The target was a LytTR family transcriptional regulator from Bacillota.

Target sequence: MSCDDIVYFEKKGRQAVIHTISENFKANMTTEEIWKQLDDKVFAHIHVSYIINLGHIRAIDGDEVVMDNEERLLIARSHKQNLKEKHMEFVRRMV

Starting minibinder: MNASEVINKIEMLLRMLRRTIERMRRGGSSDDDEEYSVRLAIEIIRQIIEYLYYLEELLEEEEAQ

The two are predicted to dock like this:
Amino acid sequence: MSCDDIVYFEKKGRQAVIHTISENFKANMTTEEIWKQLDDKVFAHIHVSYIINLGHIRAIDGDEVVMDNEERLLIARSHKQNLKEKHMEFVRRMV
Amino acid sequence: MNASEVINKIEMLLRMLRRTIERMRRGGSSDDDEEYSVRLAIEIIRQIIEYLYYLEELLEEEEAQ
């Protein structure tokens, strides 16, 4: 499974759910532990519960992000500007 | 990158641009969201233009060989 398949990570107590294009998996790691291993040019925190893949964003709509799997995830107010900046930078780095 | 890879990047950017335009048509929840959508569309177009110039260079190099 490649990082390109991962849509987002969801906090589930001391575990994380890995949401992919096809299936979901559980990991015996916290999202904080996962975050330390992720490329922050590709992934972003948008909520205490969610780390998303910037390459799978379909749209930013109000206080929600719409992901390629059509799921809508809440953006915490404190993360919204950072998400917009990181998403714009992600688009610039595609070159 | 070869010409085929450049064309693939342009196609991806065009899909992103289409989604961004669809978002603009629906309108945003706030003025900041609408401004972001326009800024994103501008950046996508800039990237497409840069890739097109690069493709032009690749084709000129092939003709010179």

Nothing here was measured: every structure and every outcome was computed.

We begin with E43Q, in the binder's second helix, whose predicted binding was on a par with the starting design, our baseline. Glu43 had packed against the target's Met88, Val91 and Arg92, forming a salt bridge with the arginine. Gln43 kept the packing and offered a hydrogen bond instead, so the charge seemed dispensable. The baseline stayed.

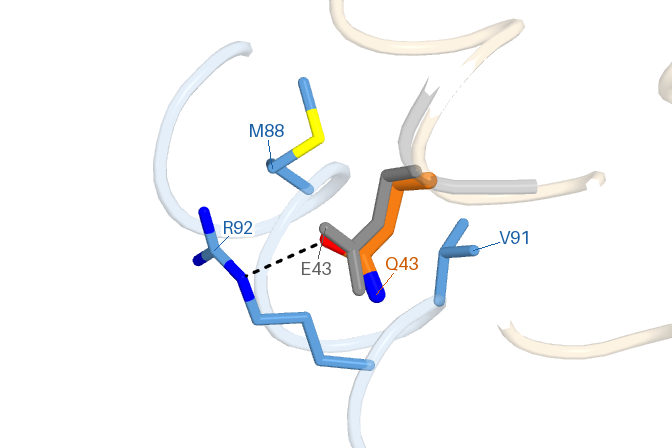
E43Q beside Met88, Val91 and Arg92, with the old side chain gray, the new one orange and target residues blue. Throughout, dashed lines are the polar contacts of just the one model drawn; some don't hold up in repeat predictions, and the text doesn't count them.

Seemingly, the mutant combining M16L and Y36I had lower predicted affinity than the baseline. Met16, in the first helix, had touched the target's Met94. Tyr36, in the second, had lain against Ile60, Lys84 and Met88, hydrogen bonding to His87 and the Lys84 backbone. Isoleucine has neither ring nor hydroxyl, but the mutant could not be placed reliably on the target, and neither substitution could be singled out.

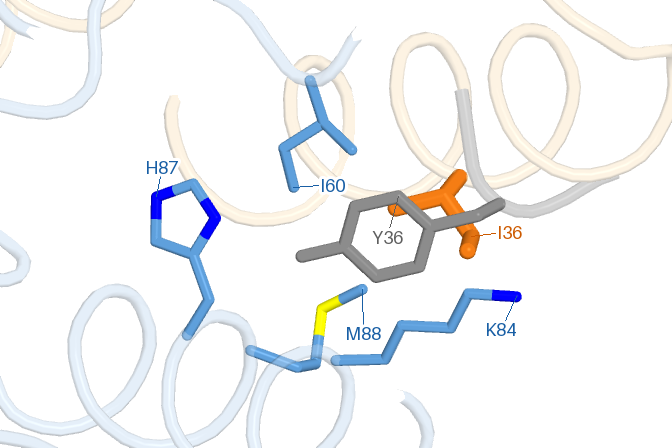
Y36I with the target's Ile60, Lys84, His87 and Met88.

If E43D and Q47L were made together, binding was expected to be poorer. These substitutions shortened the acid facing the target's Arg92 and removed the amide of Gln47, which had rested on Arg92 and Val95. No trustworthy complex emerged to show the new contacts.

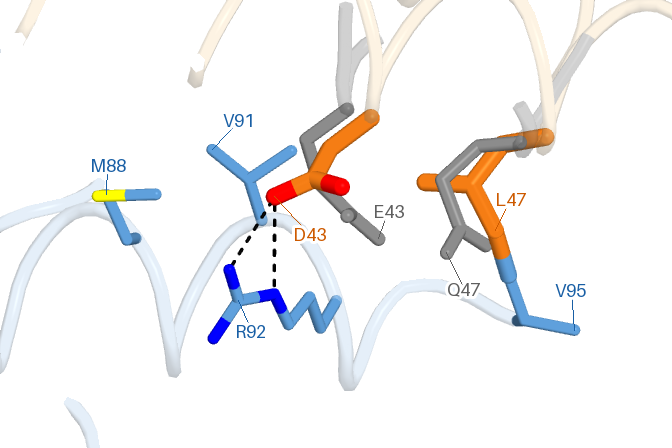
E43D and Q47L near the target's Met88, Val91, Arg92 and Val95.

For D32I with Q47F, the computed result was a loss in binding. Both put hydrophobic groups near positively charged target residues: Asp32 had grazed Lys84, and Gln47 had met Arg92. The binding geometry was uncertain, leaving the cause open.

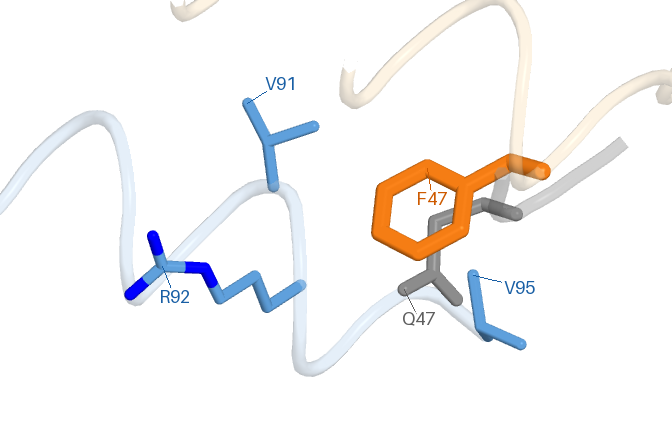
Q47F facing the target's Val91, Arg92 and Val95.

E43D alone appeared to lower the predicted affinity, again without a dependable placement. Aspartate keeps glutamate's charge but is one carbon shorter. Since glutamine had been tolerated, reach toward the target's Met88, Val91 and Arg92 probably mattered more than charge.

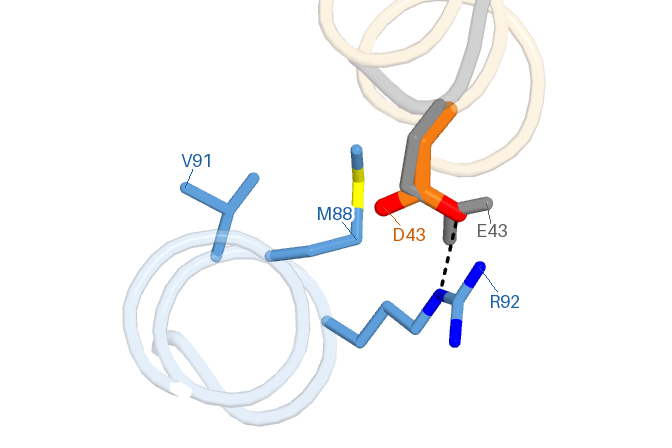
E43D beside the target's Met88, Val91 and Arg92.

With R23F, in the first helix, binding was predicted to be far better. Arg23 had formed a salt bridge with the target's Asp61. Phe23 gave that up and packed on both Ala59 and Asp61, while the backbone of the binder's Ser29 gained a hydrogen bond to Asp61. A flat ring probably covered this target strand better than a flexible, charged chain. This mutant became the baseline.

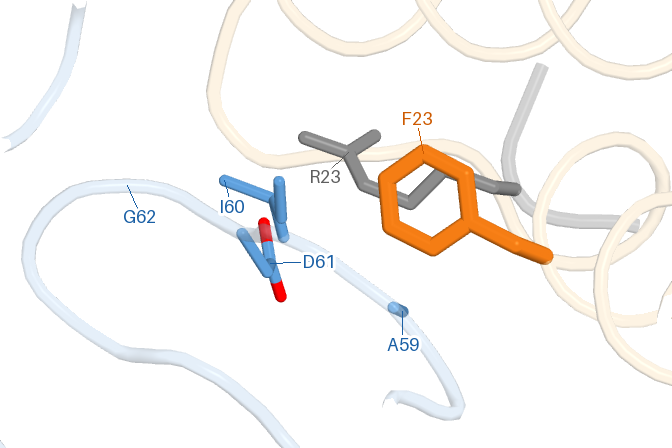
R23F against the target's Ala59, Ile60, Asp61 and Gly62.

Binding was next examined for Y36F with L40R, and the prediction was a large loss. Phe36 kept the tyrosine's packing but lost its hydrogen bonds to the target. Leu40 had nestled against the target's His87, Met88 and Val91; Arg40 left the latter two and hydrogen bonded to His87 and the backbone of Ile57 and Arg58. The missing hydroxyl, the charge in a hydrophobic spot, or both could have been responsible.

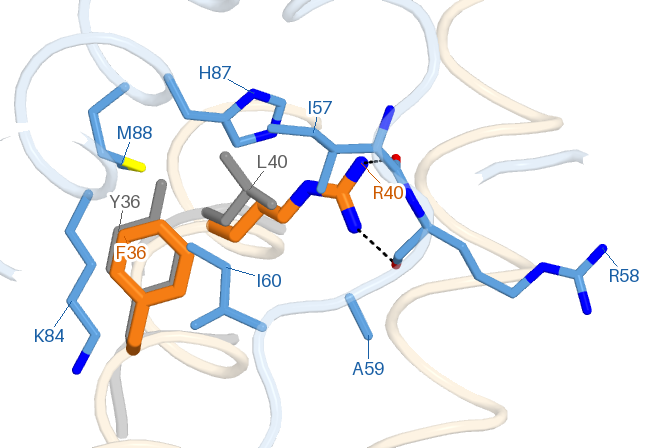
Y36F and L40R among the target's Ile57, Arg58, Ile60, Lys84, His87 and Met88.

The F23Y mutant seemed to match the baseline in predicted affinity. Tyr23 kept the packing on the target's Ala59 and Asp61 and added a hydrogen bond to Asp61, perhaps merely replacing one with water. The ring apparently did the work, and Phe23 was retained.

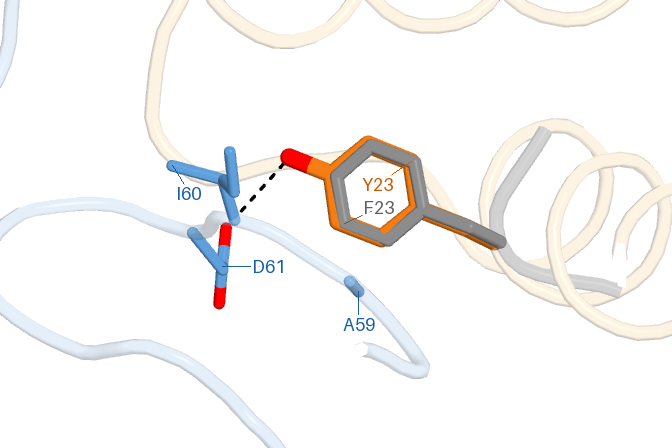
F23Y over the target's Ala59, Ile60 and Asp61.

If R19N and R39A were introduced, the model expected better binding. In the first helix, Asn19 still packed on the target's Arg58 but gave up a salt bridge to Asp68. The binder's Arg15 now paired with Asp68 and hydrogen bonded to the Gly55 backbone, while its Met12 also reached Gly55. Position 39 only brushed the target's Met88, before and after. Removing positive charge near the target's arginines may have helped, though the credit could not be divided. Both substitutions were carried forward.

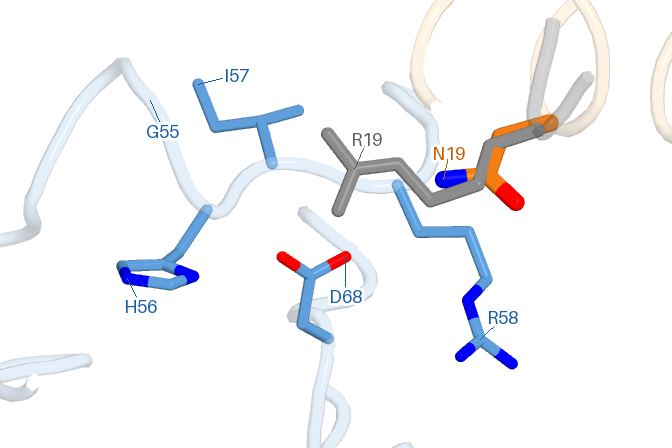
R19N near the target's Gly55, Arg58 and Asp68.

R15N with Y36H gave a computed loss in binding relative to this new baseline. Asn15 held neither of the arginine's links to the target's Gly55 and Asp68. His36 kept a hydrogen bond to His87 but no longer touched Ile60 or Met88. Both smaller side chains seemed to fall short.

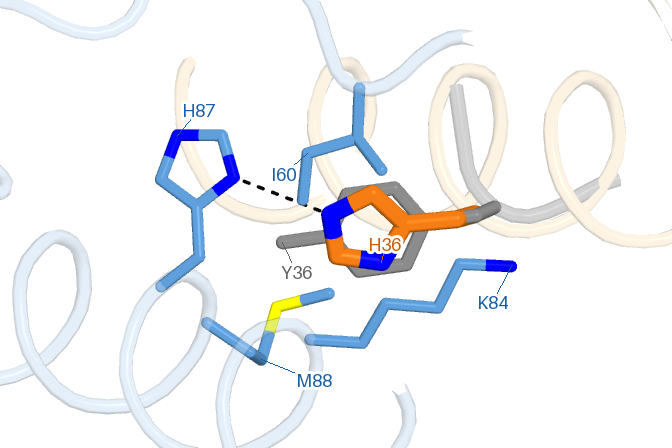
Y36H with the target's Ile60, Lys84, His87 and Met88.

Pairing F23I with Q47F appeared to leave the predicted affinity far lower. Ile23 still met the target's Ala59 and Asp61, and Phe47 added Val95 to the glutamine's partners, Val91 and Arg92. These local contacts did not explain the drop. Elsewhere, the binder's Met12 left Gly55 and Phe90, and its Lys9 lost a hydrogen bond to the Val95 backbone, suggesting that the first helix had shifted.

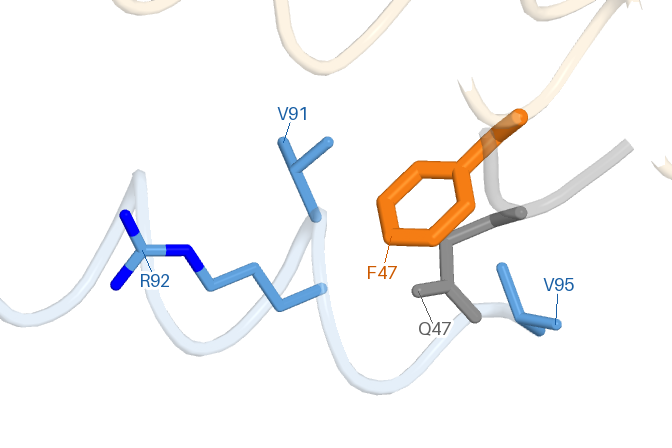
Q47F beside the target's Val91, Arg92 and Val95.

With Q47V and Y51L, binding was predicted to improve. Val47 exchanged the glutamine's contact with the target's Arg92 for Met94 and Val95, keeping Val91. Leu51 only skimmed Met94 and Val95, giving up the tyrosine's hydrogen bond to the Met94 backbone, while the binder's Lys9 and Glu50 gained packing on those residues. Compact nonpolar side chains plausibly suited this hydrophobic end of the target. The pair entered the baseline.

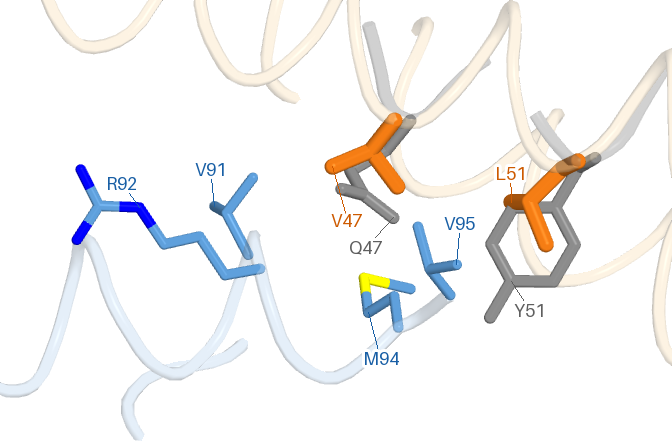
Q47V and Y51L around the target's Val91, Arg92, Met94 and Val95.

For N19A with V47L, the modelled outcome was a large loss in binding. Ala19 still touched the target's Arg58, but Leu47 lost Met94, and the binder's Ser29 lost its hydrogen bonds to Asp61. The longer leucine may have tilted the binder, although the missing amide at position 19 could also have mattered.

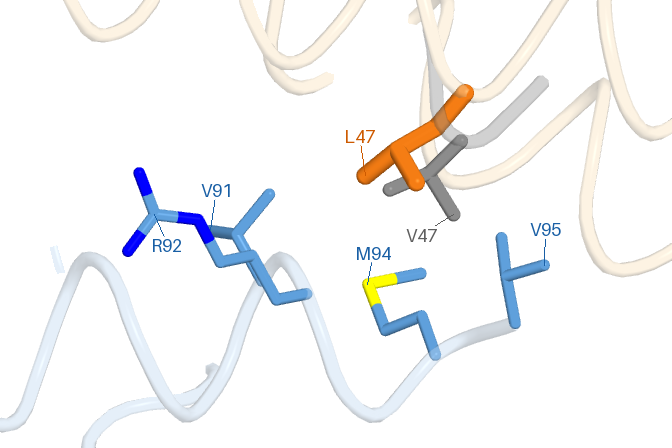
V47L facing the target's Val91, Met94 and Val95.

The mutant carrying N19D and L40A seemed to have lower computed affinity. Asp19 stayed on the target's Arg58 but brought a negative charge close to Asp68. Ala40 gave up leucine's packing on His87 and scarcely reached Met88. Repulsion and an unfilled space were both plausible costs.

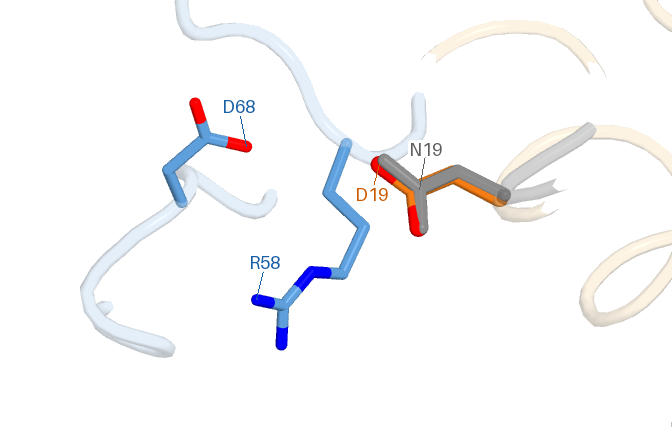
N19D with the target's Arg58 and Asp68.

If D33N and V47R were combined, binding was expected to be far poorer. Asp33, early in the second helix, had formed salt bridges with the target's Lys80 and Lys84 and a hydrogen bond to the Gly62 backbone. Asn33 kept only a hydrogen bond to Lys84. Arg47 abandoned Met94 and Val95 and hydrogen bonded to the Arg92 backbone. Each site had arguably lost the chemistry that matched it.

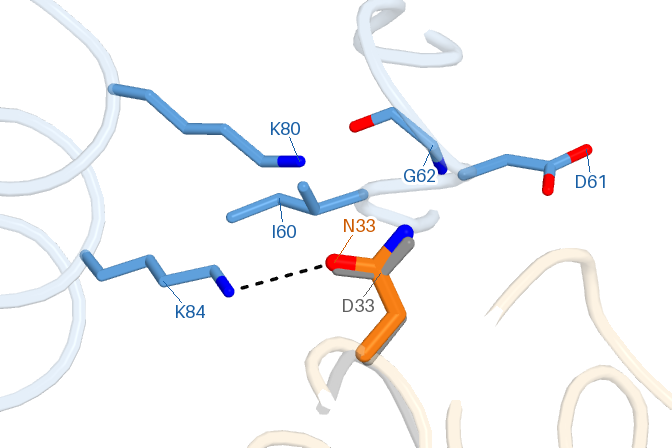
D33N among the target's Asp61, Gly62, Lys80 and Lys84.

Binding was then examined for S29H with D32F, and a loss was predicted. Ser29, in the binder's loop, had held the target's Asp61 through both backbone and side chain, whereas His29 hardly contacted it. Phe32 gained packing on Lys84, which apparently did not compensate.

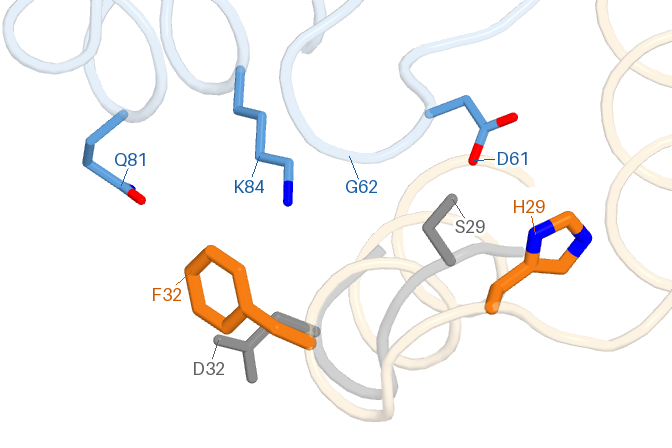
S29H and D32F near the target's Asp61 and Lys84.

K9R with V47T seemingly left the predicted affinity unchanged. Arg9 kept lysine's packing on the target's Met94 and added a hydrogen bond to its backbone. Thr47, shaped like valine but more polar, retained only Val95. A gain may have offset a loss, and the baseline stood.

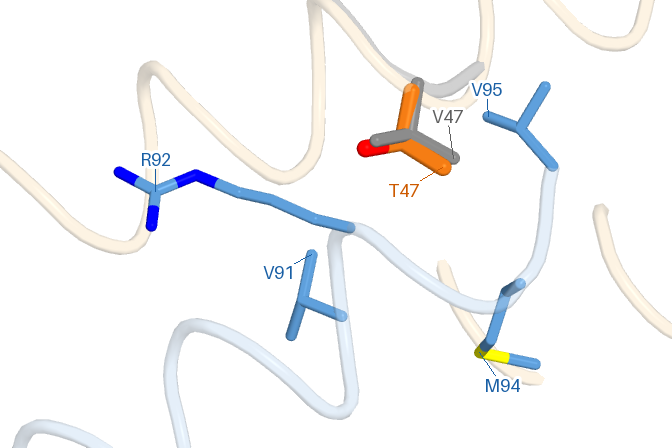
V47T beside the target's Val91, Met94 and Val95.

With M16Q and D33G, the model expected far poorer binding. Met16 had lightly touched the target's His87 and Val91, and Gln16 hydrogen bonded to His87. Gly33 lost the links to Lys80, Lys84 and Gly62, although the binder's Asp32 picked up Lys80. Glycine also tends to loosen helices, but its share of the loss was not isolated.

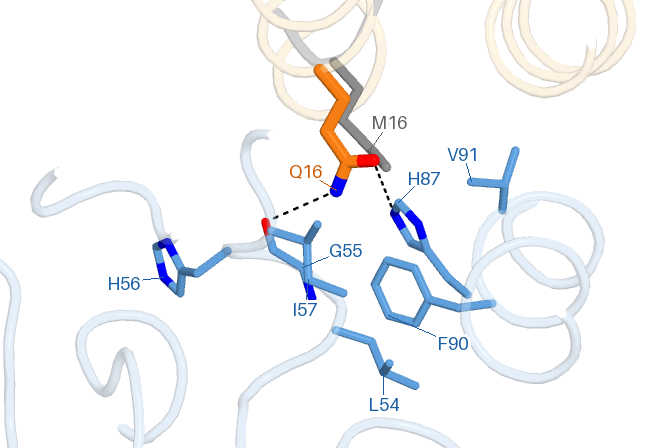
M16Q near the target's His87, Phe90 and Val91.

The best design therefore carried R19N, R23F, R39A, Q47V and Y51L. It was predicted to bind far better than the start, with a confidently modelled interface.

Final sequence: MNASEVINKIEMLLRMLRNTIEFMRRGGSSDDDEEYSVALAIEIIRVIIELLYYLEELLEEEEAQ

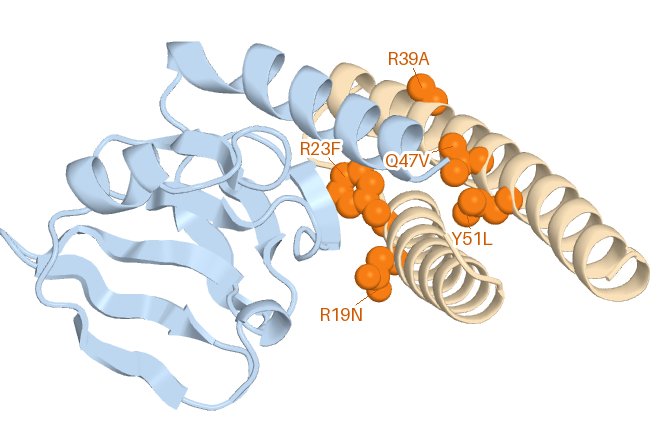
The final complex, with the target pale blue, the binder pale orange and the side chains that differ from the start as orange spheres.

So what did this target want? The predictions most clearly favored an aromatic ring at binder position 23, over the target's Ala59 and Asp61, and a side chain as long as glutamate or glutamine at 43, reaching Met88 and Arg92.

The other preferences rested on paired substitutions and were less certain. The predictions favored Asp33 by the target's Lys80 and Lys84, Ser29 by Asp61, and a neutral Asn19 near Arg58 and Asp68. Along the target's last helix, they favored Tyr36 with both ring and hydroxyl, a hydrophobic Leu40, and a small branched residue at 47, preferably valine. The binder's Met12, Leu13 and Ile44 completed the nonpolar cover of the target's Phe90, Val91 and Met94.

The changes to avoid, by these predictions, were shortening position 43, removing the acid at 33, replacing Tyr36, shrinking or charging position 40, and putting a bulky side chain at 47. An extra hydrogen bond, on its own, was no guarantee of better predicted binding.